# A minibinder against Cas2

The target is the CRISPR-associated endoribonuclease Cas2 from Spirochaetota.

Target sequence: MFVSVICDLGSEDSRSAVFSLLPQYGFEKVQRACFESGRVAEKQLAALKRDIDKVTDYYDTVRIYQYPVDGILAISILKQNQWKRIMVKAPSNKPLR

Starting binder sequence: NEEEEEEEDEEEGKREAREIKKRFKGEPKLLNFFFLLLKIMPDVPLKLVVHIFMRYYQIMFLQ

Predicted structure:
């Protein structure tokens, strides 16, 4: 599963902690506030969310984008110490047969 | 310095967004999806929204 993580972290402590955490999960920094990994299992993603929660505060925002093949983009958003998940219908390159 | 980098990123994002509008003019489903991403991520820098869209397109249509 391909996953992108976008961070808006307000404190140096949160930034340092999350930026150290993401490589431990196999993520690679691809832009100033964006990390990616093409090999993420659902269990690892759940553990990552819990670890992020432990090191972020009320003003931090983390968005996690999951790119499945079935035309659904799943977005997990950490904001105000709460995770929220939205599912967005996305165009598919393959028609149903 | 970070202020200059953020300004360069914003200007690059604007150029890239214009190119997406041009490139996908004949593919309204993809273009509407790009605009949807902009709408649901208003607090995300434009360059990062473009990156998310292009990665999705790459995964779903090119690979």
């Amino acid at each position: 599963m391909f996953v992108s993580v976008i961070c808006d972290l307000g404190s140096e402590d949160s930034r340092s902690a999350v930026f150290s955490l993401l490589p431990q999960y196999g993520f690679e920094k691809v832009q100033r506030a964006c990390f990616e990994s093409g090999r993420v299992a659902e269990k690892q993603l759940a553990a990552l969310k819990r670890d992020i929660d432990k090191v972020t505060d009320y003003y931090d925002t983390v968005r996690i984008y999951q790119y499945p093949v079935d035309g659904i983009l799943a977005i997990s958003i950490l904001k105000q110490n709460q995770w929220k998940r939205i599912m967005v219908k996305a165009p598919s390159n393959k028609p149903l047969r | 310095n970070e202020e200059e980098e953020e300004e360069e990123d914003e200007e690059e994002g604007k150029r890239e967004a214009r190119e997406i509008k041009k490139r996908f003019k004949g593919e309204p489903k993809l273009l509407n999806f790009f605009f949807l991403l902009l709408k649901i991520m208003p607090d995300v820098p434009l360059k990062l929204v473009v990156h998310i869209f292009m990665r999705y397109y790459q995964i779903m249509f090119l690979q």

Every structure and every effect on binding described here is predicted by computation rather than measured.

## Around target Arg32 and the Pro91 loop

The first candidate changes binder glutamate 6 to alanine and is predicted to be neutral. Glu6, in helix 1, only grazes target Arg32, and alanine makes no lasting contact. Binder Glu5 and Asp9 supply the salt bridges to Arg32, which probably makes Glu6 dispensable. The starting design remains the parent sequence, on which candidates are built until one improves on it.

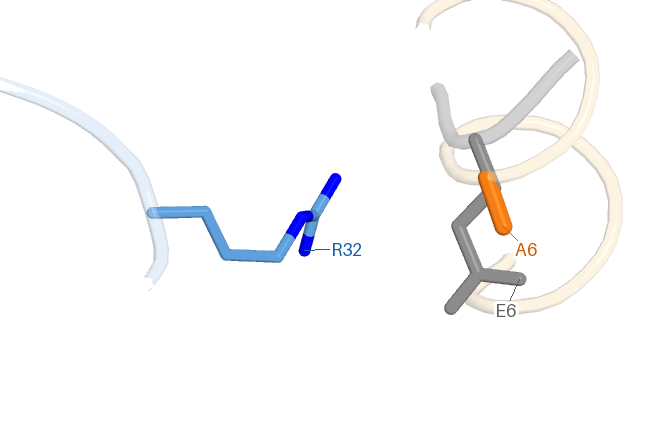
Glutamate 6 to alanine beside Arg32, with the old side chain in gray, the new in orange and the target in blue. Here and below, any dashes link polar atoms that lie close in one sampled model; the discussion ignores those that don't recur across predictions.

Mutating lysine 29 to isoleucine, in binder helix 2, is predicted to be harmless. Isoleucine rests against target Pro91, which lysine hardly reaches, while binder Asp43 loses its salt bridge to target Lys79. With no net gain, the mutation is set aside.

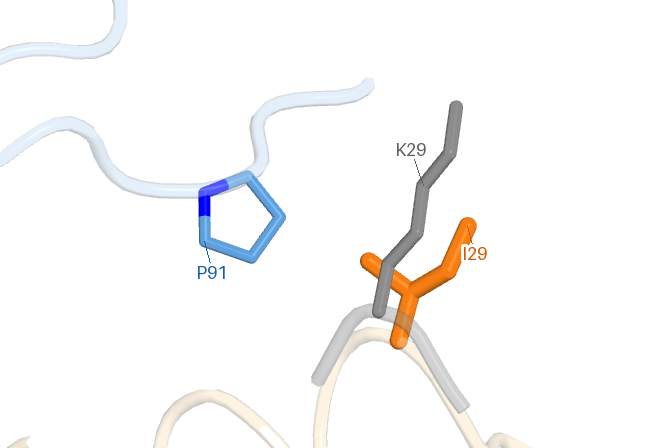
Lysine 29 to isoleucine, with target Pro91.

Methionine 60 to tyrosine, in binder helix 3, leaves predicted binding about the same. Methionine touches target Pro68 and forms a backbone hydrogen bond to Asn93. Tyrosine lies against Pro68 and Ser92 and hydrogen-bonds to the backbone of Pro68 and Val69. The exchange appears even, and Met60 stays.

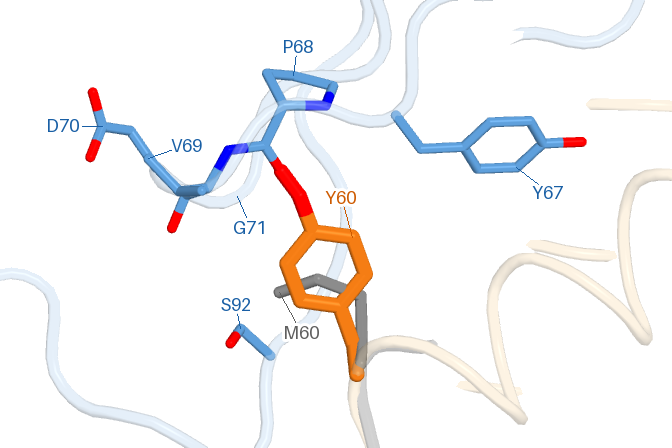
Methionine 60 to tyrosine, with target Tyr67 through Gly71 and Ser92.

With lysine 25 mutated to alanine, the binder is predicted to bind more tightly. Neither side chain at this loop position has a persistent contact with the target, so the contacts do not explain the gain. Ala25 enters the parent sequence.

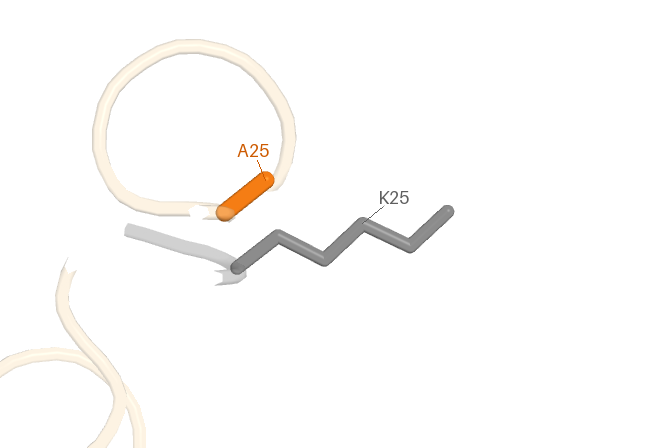
Lysine 25 to alanine, with no target residue near enough to be drawn.

Lysine 29 to phenylalanine is predicted to be deleterious. The ring settles on target Pro91, as isoleucine does, and the Asp43 bridge to target Lys79 again disappears. This time binder Met60 and Phe61 also lose their contacts with target Asn93, suggesting that the larger side chain disturbs the fit along this target loop. Lys29 is retained.

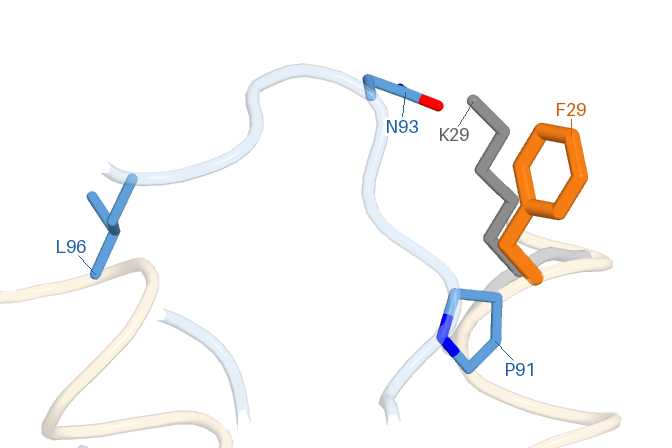
Lysine 29 to phenylalanine, with target Pro91, Asn93 and Leu96.

## The face of the target's strands

The candidate carrying isoleucine 40 to phenylalanine, in helix 2, is predicted to bind more weakly and is dropped. Ile40 lightly brushes target Ile75 and Val88. The mutant cannot be placed reliably on the target, so a lack of room for the rigid ring is only a possible explanation.

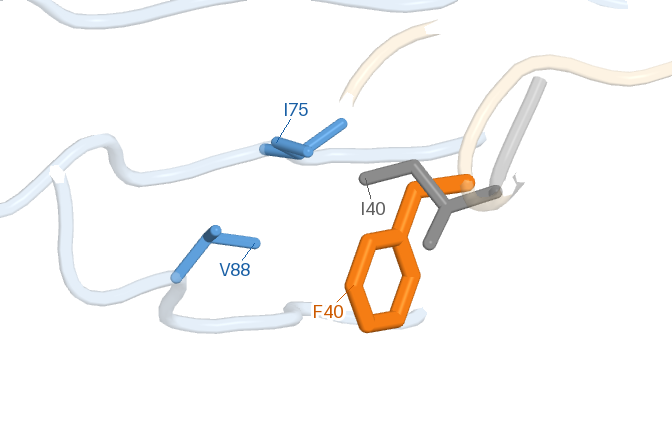
Isoleucine 40 to phenylalanine, with target Ile75 and Val88.

Valine 44 to arginine, in the binder loop before helix 3, is predicted to be harmful. Valine leans on target Arg63, whereas arginine forms a salt bridge with target Asp8 but brings its positive charge close to Arg63. Contacts with target Lys79, Ile6 and Asn93 are lost elsewhere. Repulsion and displacement plausibly outweigh the new ion pair, and Val44 stays.

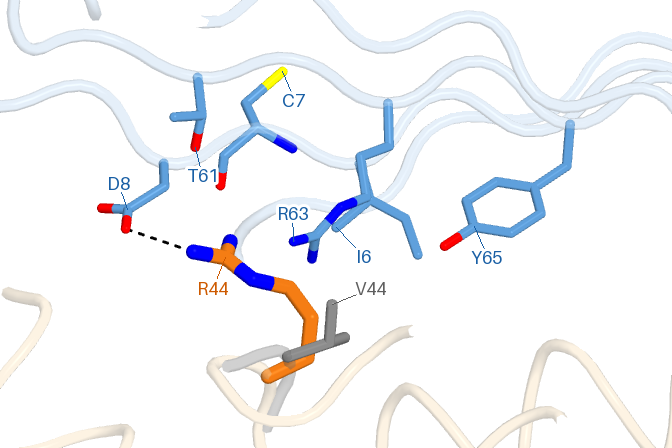
Valine 44 to arginine, with target residues including Ile6, Asp8, Arg63 and Tyr65.

Changing isoleucine 52 to leucine, in helix 3, weakens predicted binding. Ile52 nestles against target Ile6, Tyr65 and Tyr67. Leucine no longer reaches Tyr67, and the Asp43 bridge to target Lys79 is also lost. Since these side chains are isomers, the site seems sensitive to shape as well as hydrophobicity. The parent sequence is unchanged.

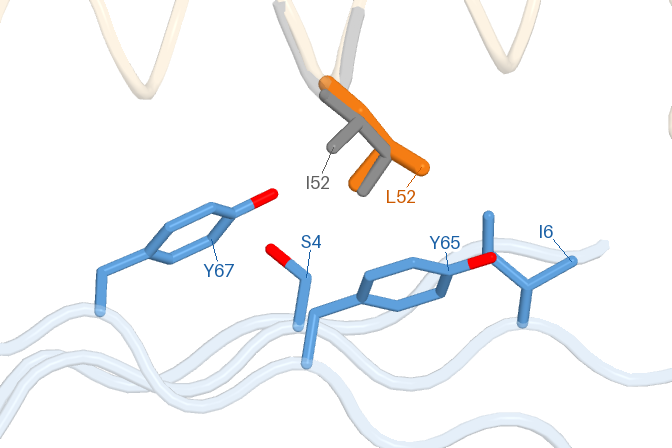
Isoleucine 52 to leucine, with target Ser4, Ile6, Tyr65 and Tyr67.

Isoleucine 52 to phenylalanine is also predicted to be deleterious and is not kept. No dependable model of this complex emerges, so the ring's contacts are unknown. It may be too broad for the space that isoleucine fills between target Ile6, Tyr65 and Tyr67.

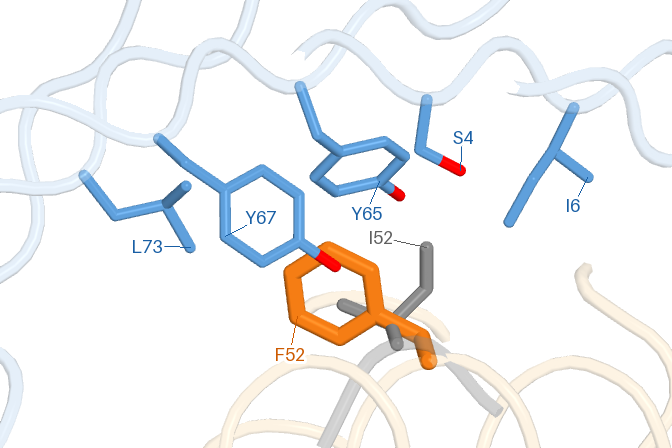
Isoleucine 52 to phenylalanine, with target Ser4, Ile6, Tyr65, Tyr67 and Leu73.

The next candidate combines isoleucine 52 to tryptophan with arginine 55 to asparagine and is predicted to bind more weakly. In the parent sequence, Arg55 of helix 3 lies across target Phe2 and Tyr67 and pairs with Glu36. Asparagine lacks that reach and charge, and tryptophan may crowd its site, but the mutant's placement is uncertain and the effects cannot be separated. Neither mutation is adopted.

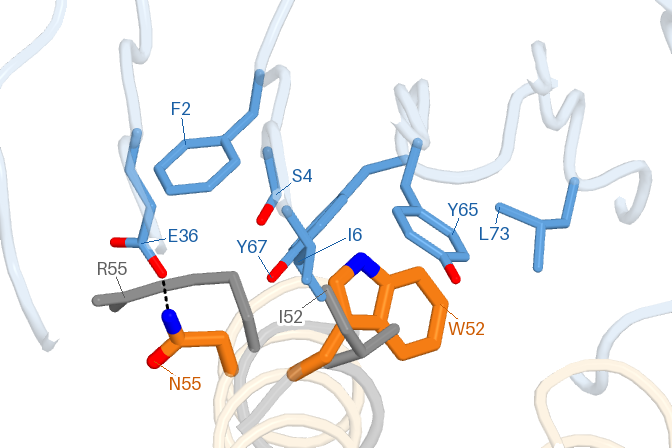
Isoleucine 52 to tryptophan and arginine 55 to asparagine, with target residues including Phe2, Ile6, Glu36, Tyr65 and Tyr67.

Together, isoleucine 52 to valine and tyrosine 56 to arginine are predicted to be severely harmful. Binder Tyr56, also in helix 3, contacts target Tyr67, Ala90 and Pro91 and hydrogen-bonds to the Pro91 backbone. Shortening one side chain while putting a charge into this largely nonpolar patch could undo the packing, though there is no trustworthy structure to confirm it. The pair is discarded.

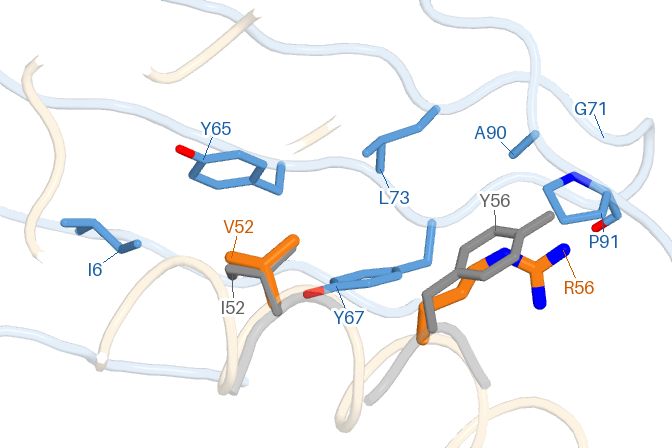
Tyrosine 56 to arginine and isoleucine 52 to valine, laid onto the earlier design's pose, with target residues including Ile6, Tyr65, Tyr67, Ala90 and Pro91.

Pairing aspartate 43 to tyrosine with tyrosine 56 to valine is predicted to be deleterious. The first mutation removes the loop carboxylate that pairs with target Arg63 and Lys79, and the second removes the ring and hydroxyl that engage target Pro91. How this candidate would sit is unresolved, and neither mutation can be blamed alone. The parent sequence stands.

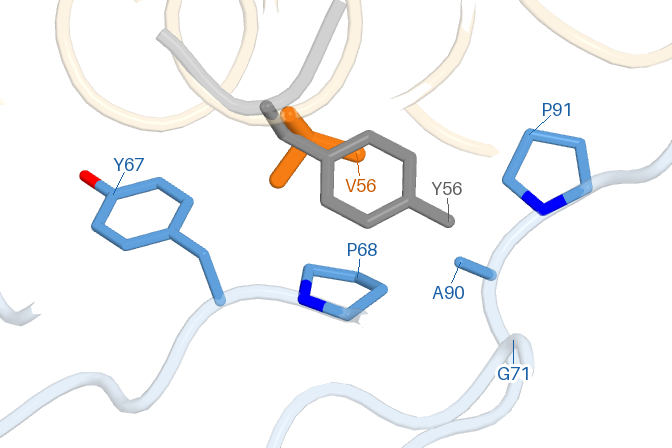
Tyrosine 56 to valine, with target Tyr67, Pro68, Gly71, Ala90 and Pro91.

## Target Val88 and the polar patch at Gln31 and Glu36

Combining glutamate 6 to alanine with leucine 36 to lysine is predicted to be beneficial, and both mutations join the parent sequence. Position 6 still only skims target Arg32. In helix 2, lysine rests on target Val88 as leucine does, presumably through its hydrocarbon stem, while binder Met60 loses its hydrogen bond to target Asn93. These contacts do not account for the gain. The neutral result for Ala6 alone points toward Lys36, but it comes from an earlier parent sequence.

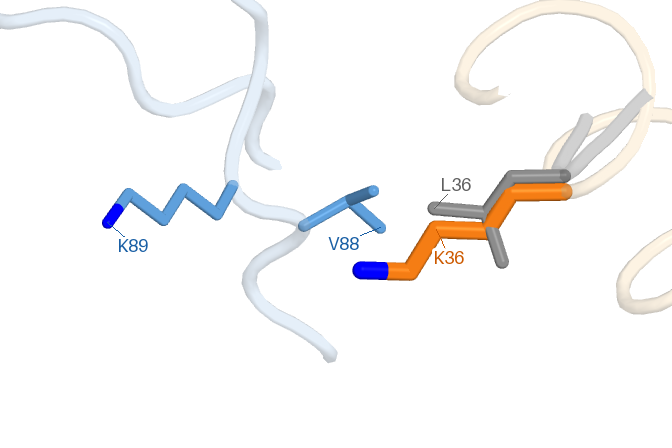
Leucine 36 to lysine, with target Val88 and Lys89.

A candidate with phenylalanine 33 to isoleucine and histidine 51 to isoleucine is predicted to bind far more weakly and is rejected. Phe33, in helix 2, covers target Val88, Ala90 and Pro91, while His51, in helix 3, hydrogen-bonds to target Gln31 and Glu36. Isoleucine offers neither a flat ring nor a polar group. Either loss could matter, and the mutant complex is too uncertain to show which.

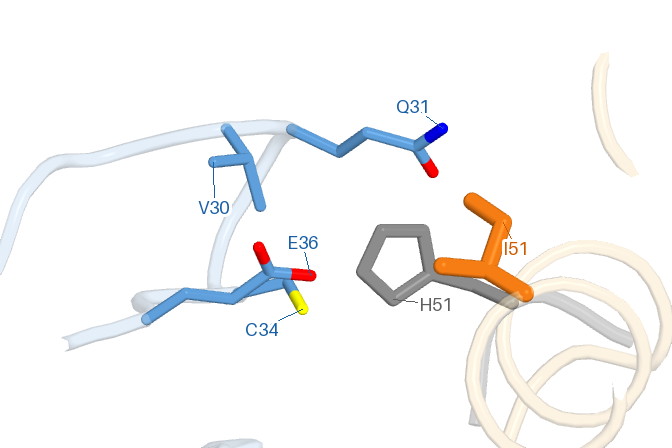
Histidine 51 to isoleucine, with target Val30, Gln31, Cys34 and Glu36.

On its own, histidine 51 to threonine is predicted to be harmful. Threonine touches target Gln31 and keeps a hydrogen bond to it, but gives up both the hydrogen bond and the packing with Glu36. It is probably too short to span these partners as the imidazole does, and His51 stays.

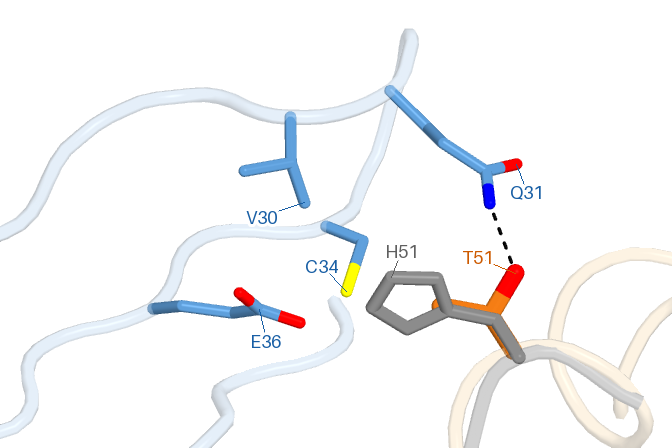
Histidine 51 to threonine, with target Val30, Gln31, Cys34 and Glu36.

## Target Arg63, Lys79 and Asn93

Aspartate 43 to leucine is predicted to be neutral and is not carried forward. The salt bridges to target Arg63 and Lys79 vanish, and leucine finds no stable contact in their place. Ion pairs often barely repay the cost of shedding water, which may be why these are expendable. By inference, the earlier pairing of mutations at 43 and 56 more likely suffers from losing Tyr56, although tyrosine at 43 could carry its own penalty.

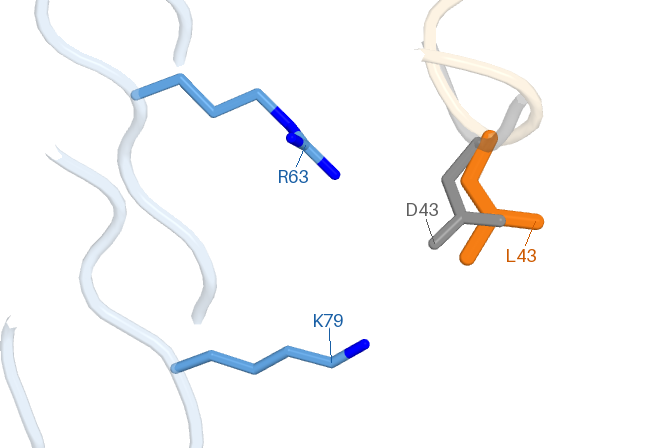
Aspartate 43 to leucine, with target Arg63 and Lys79.

Phenylalanine 61 to lysine, in helix 3, is predicted to be helpful and is adopted. Phenylalanine lies against target Asn93, whereas lysine has no lasting partner. Its binder neighbor Met60, however, now packs against target Pro91 and Ser92 and regains the backbone hydrogen bond to Asn93. Replacing the ring with a flexible, water-compatible side chain may let the target loop settle against Met60.

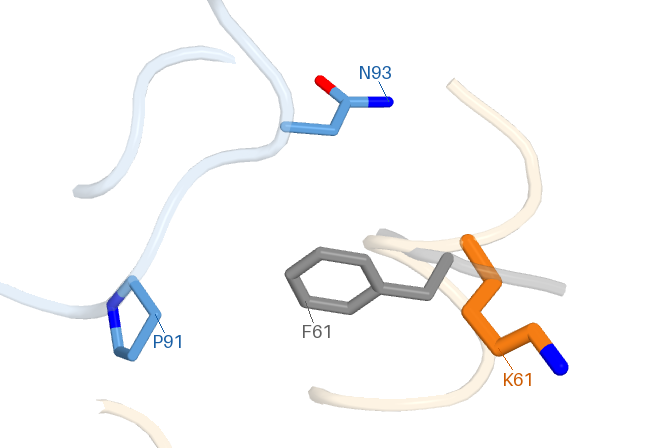
Phenylalanine 61 to lysine, with target Pro91 and Asn93.

## The interface as a whole

The best design carries glutamate 6 to alanine, lysine 25 to alanine, leucine 36 to lysine and phenylalanine 61 to lysine. It is predicted to bind far more tightly than the starting design, and its interface is modelled with confidence.

Final binder sequence: NEEEEAEEDEEEGKREAREIKKRFAGEPKLLNFFFKLLKIMPDVPLKLVVHIFMRYYQIMKLQ

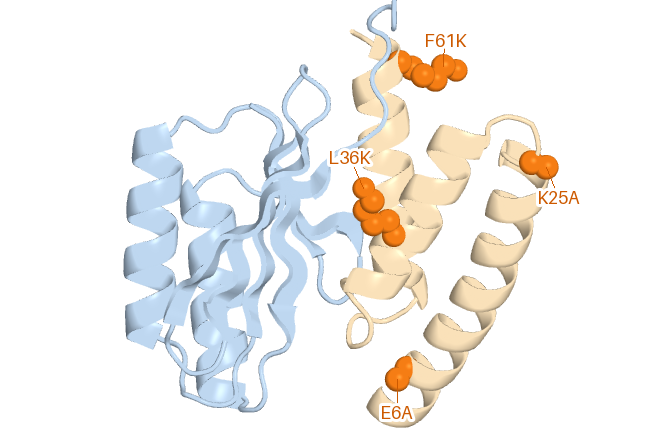
The whole final complex, with the target in pale blue, the binder in pale orange and the side chains that differ from the start as orange spheres.

The predictions favor a binder whose helix 3 fits closely against the target's strands. Position 52 is best served by isoleucine against target Ile6, Tyr65 and Tyr67, and position 51 by histidine spanning target Gln31 and Glu36. Aromatic rings at 33 and 56 near target Ala90 and Pro91, and an arginine at 55 reaching target Glu36, also appear worth keeping, although that evidence comes only from paired mutations. Binder Leu48 and Ile59 extend the nonpolar surface but are untested.

The predicted gains arise outside this core, with alanine in the binder loop at 25, lysine at 61, and lysine at 36 in company with alanine at 6. The salt bridges of binder Asp43 seem optional. The predictions disfavor reshaping or enlarging residue 52, placing phenylalanine at 29 or 40, and putting arginine at 44 beside target Arg63, even though it gains a salt bridge there.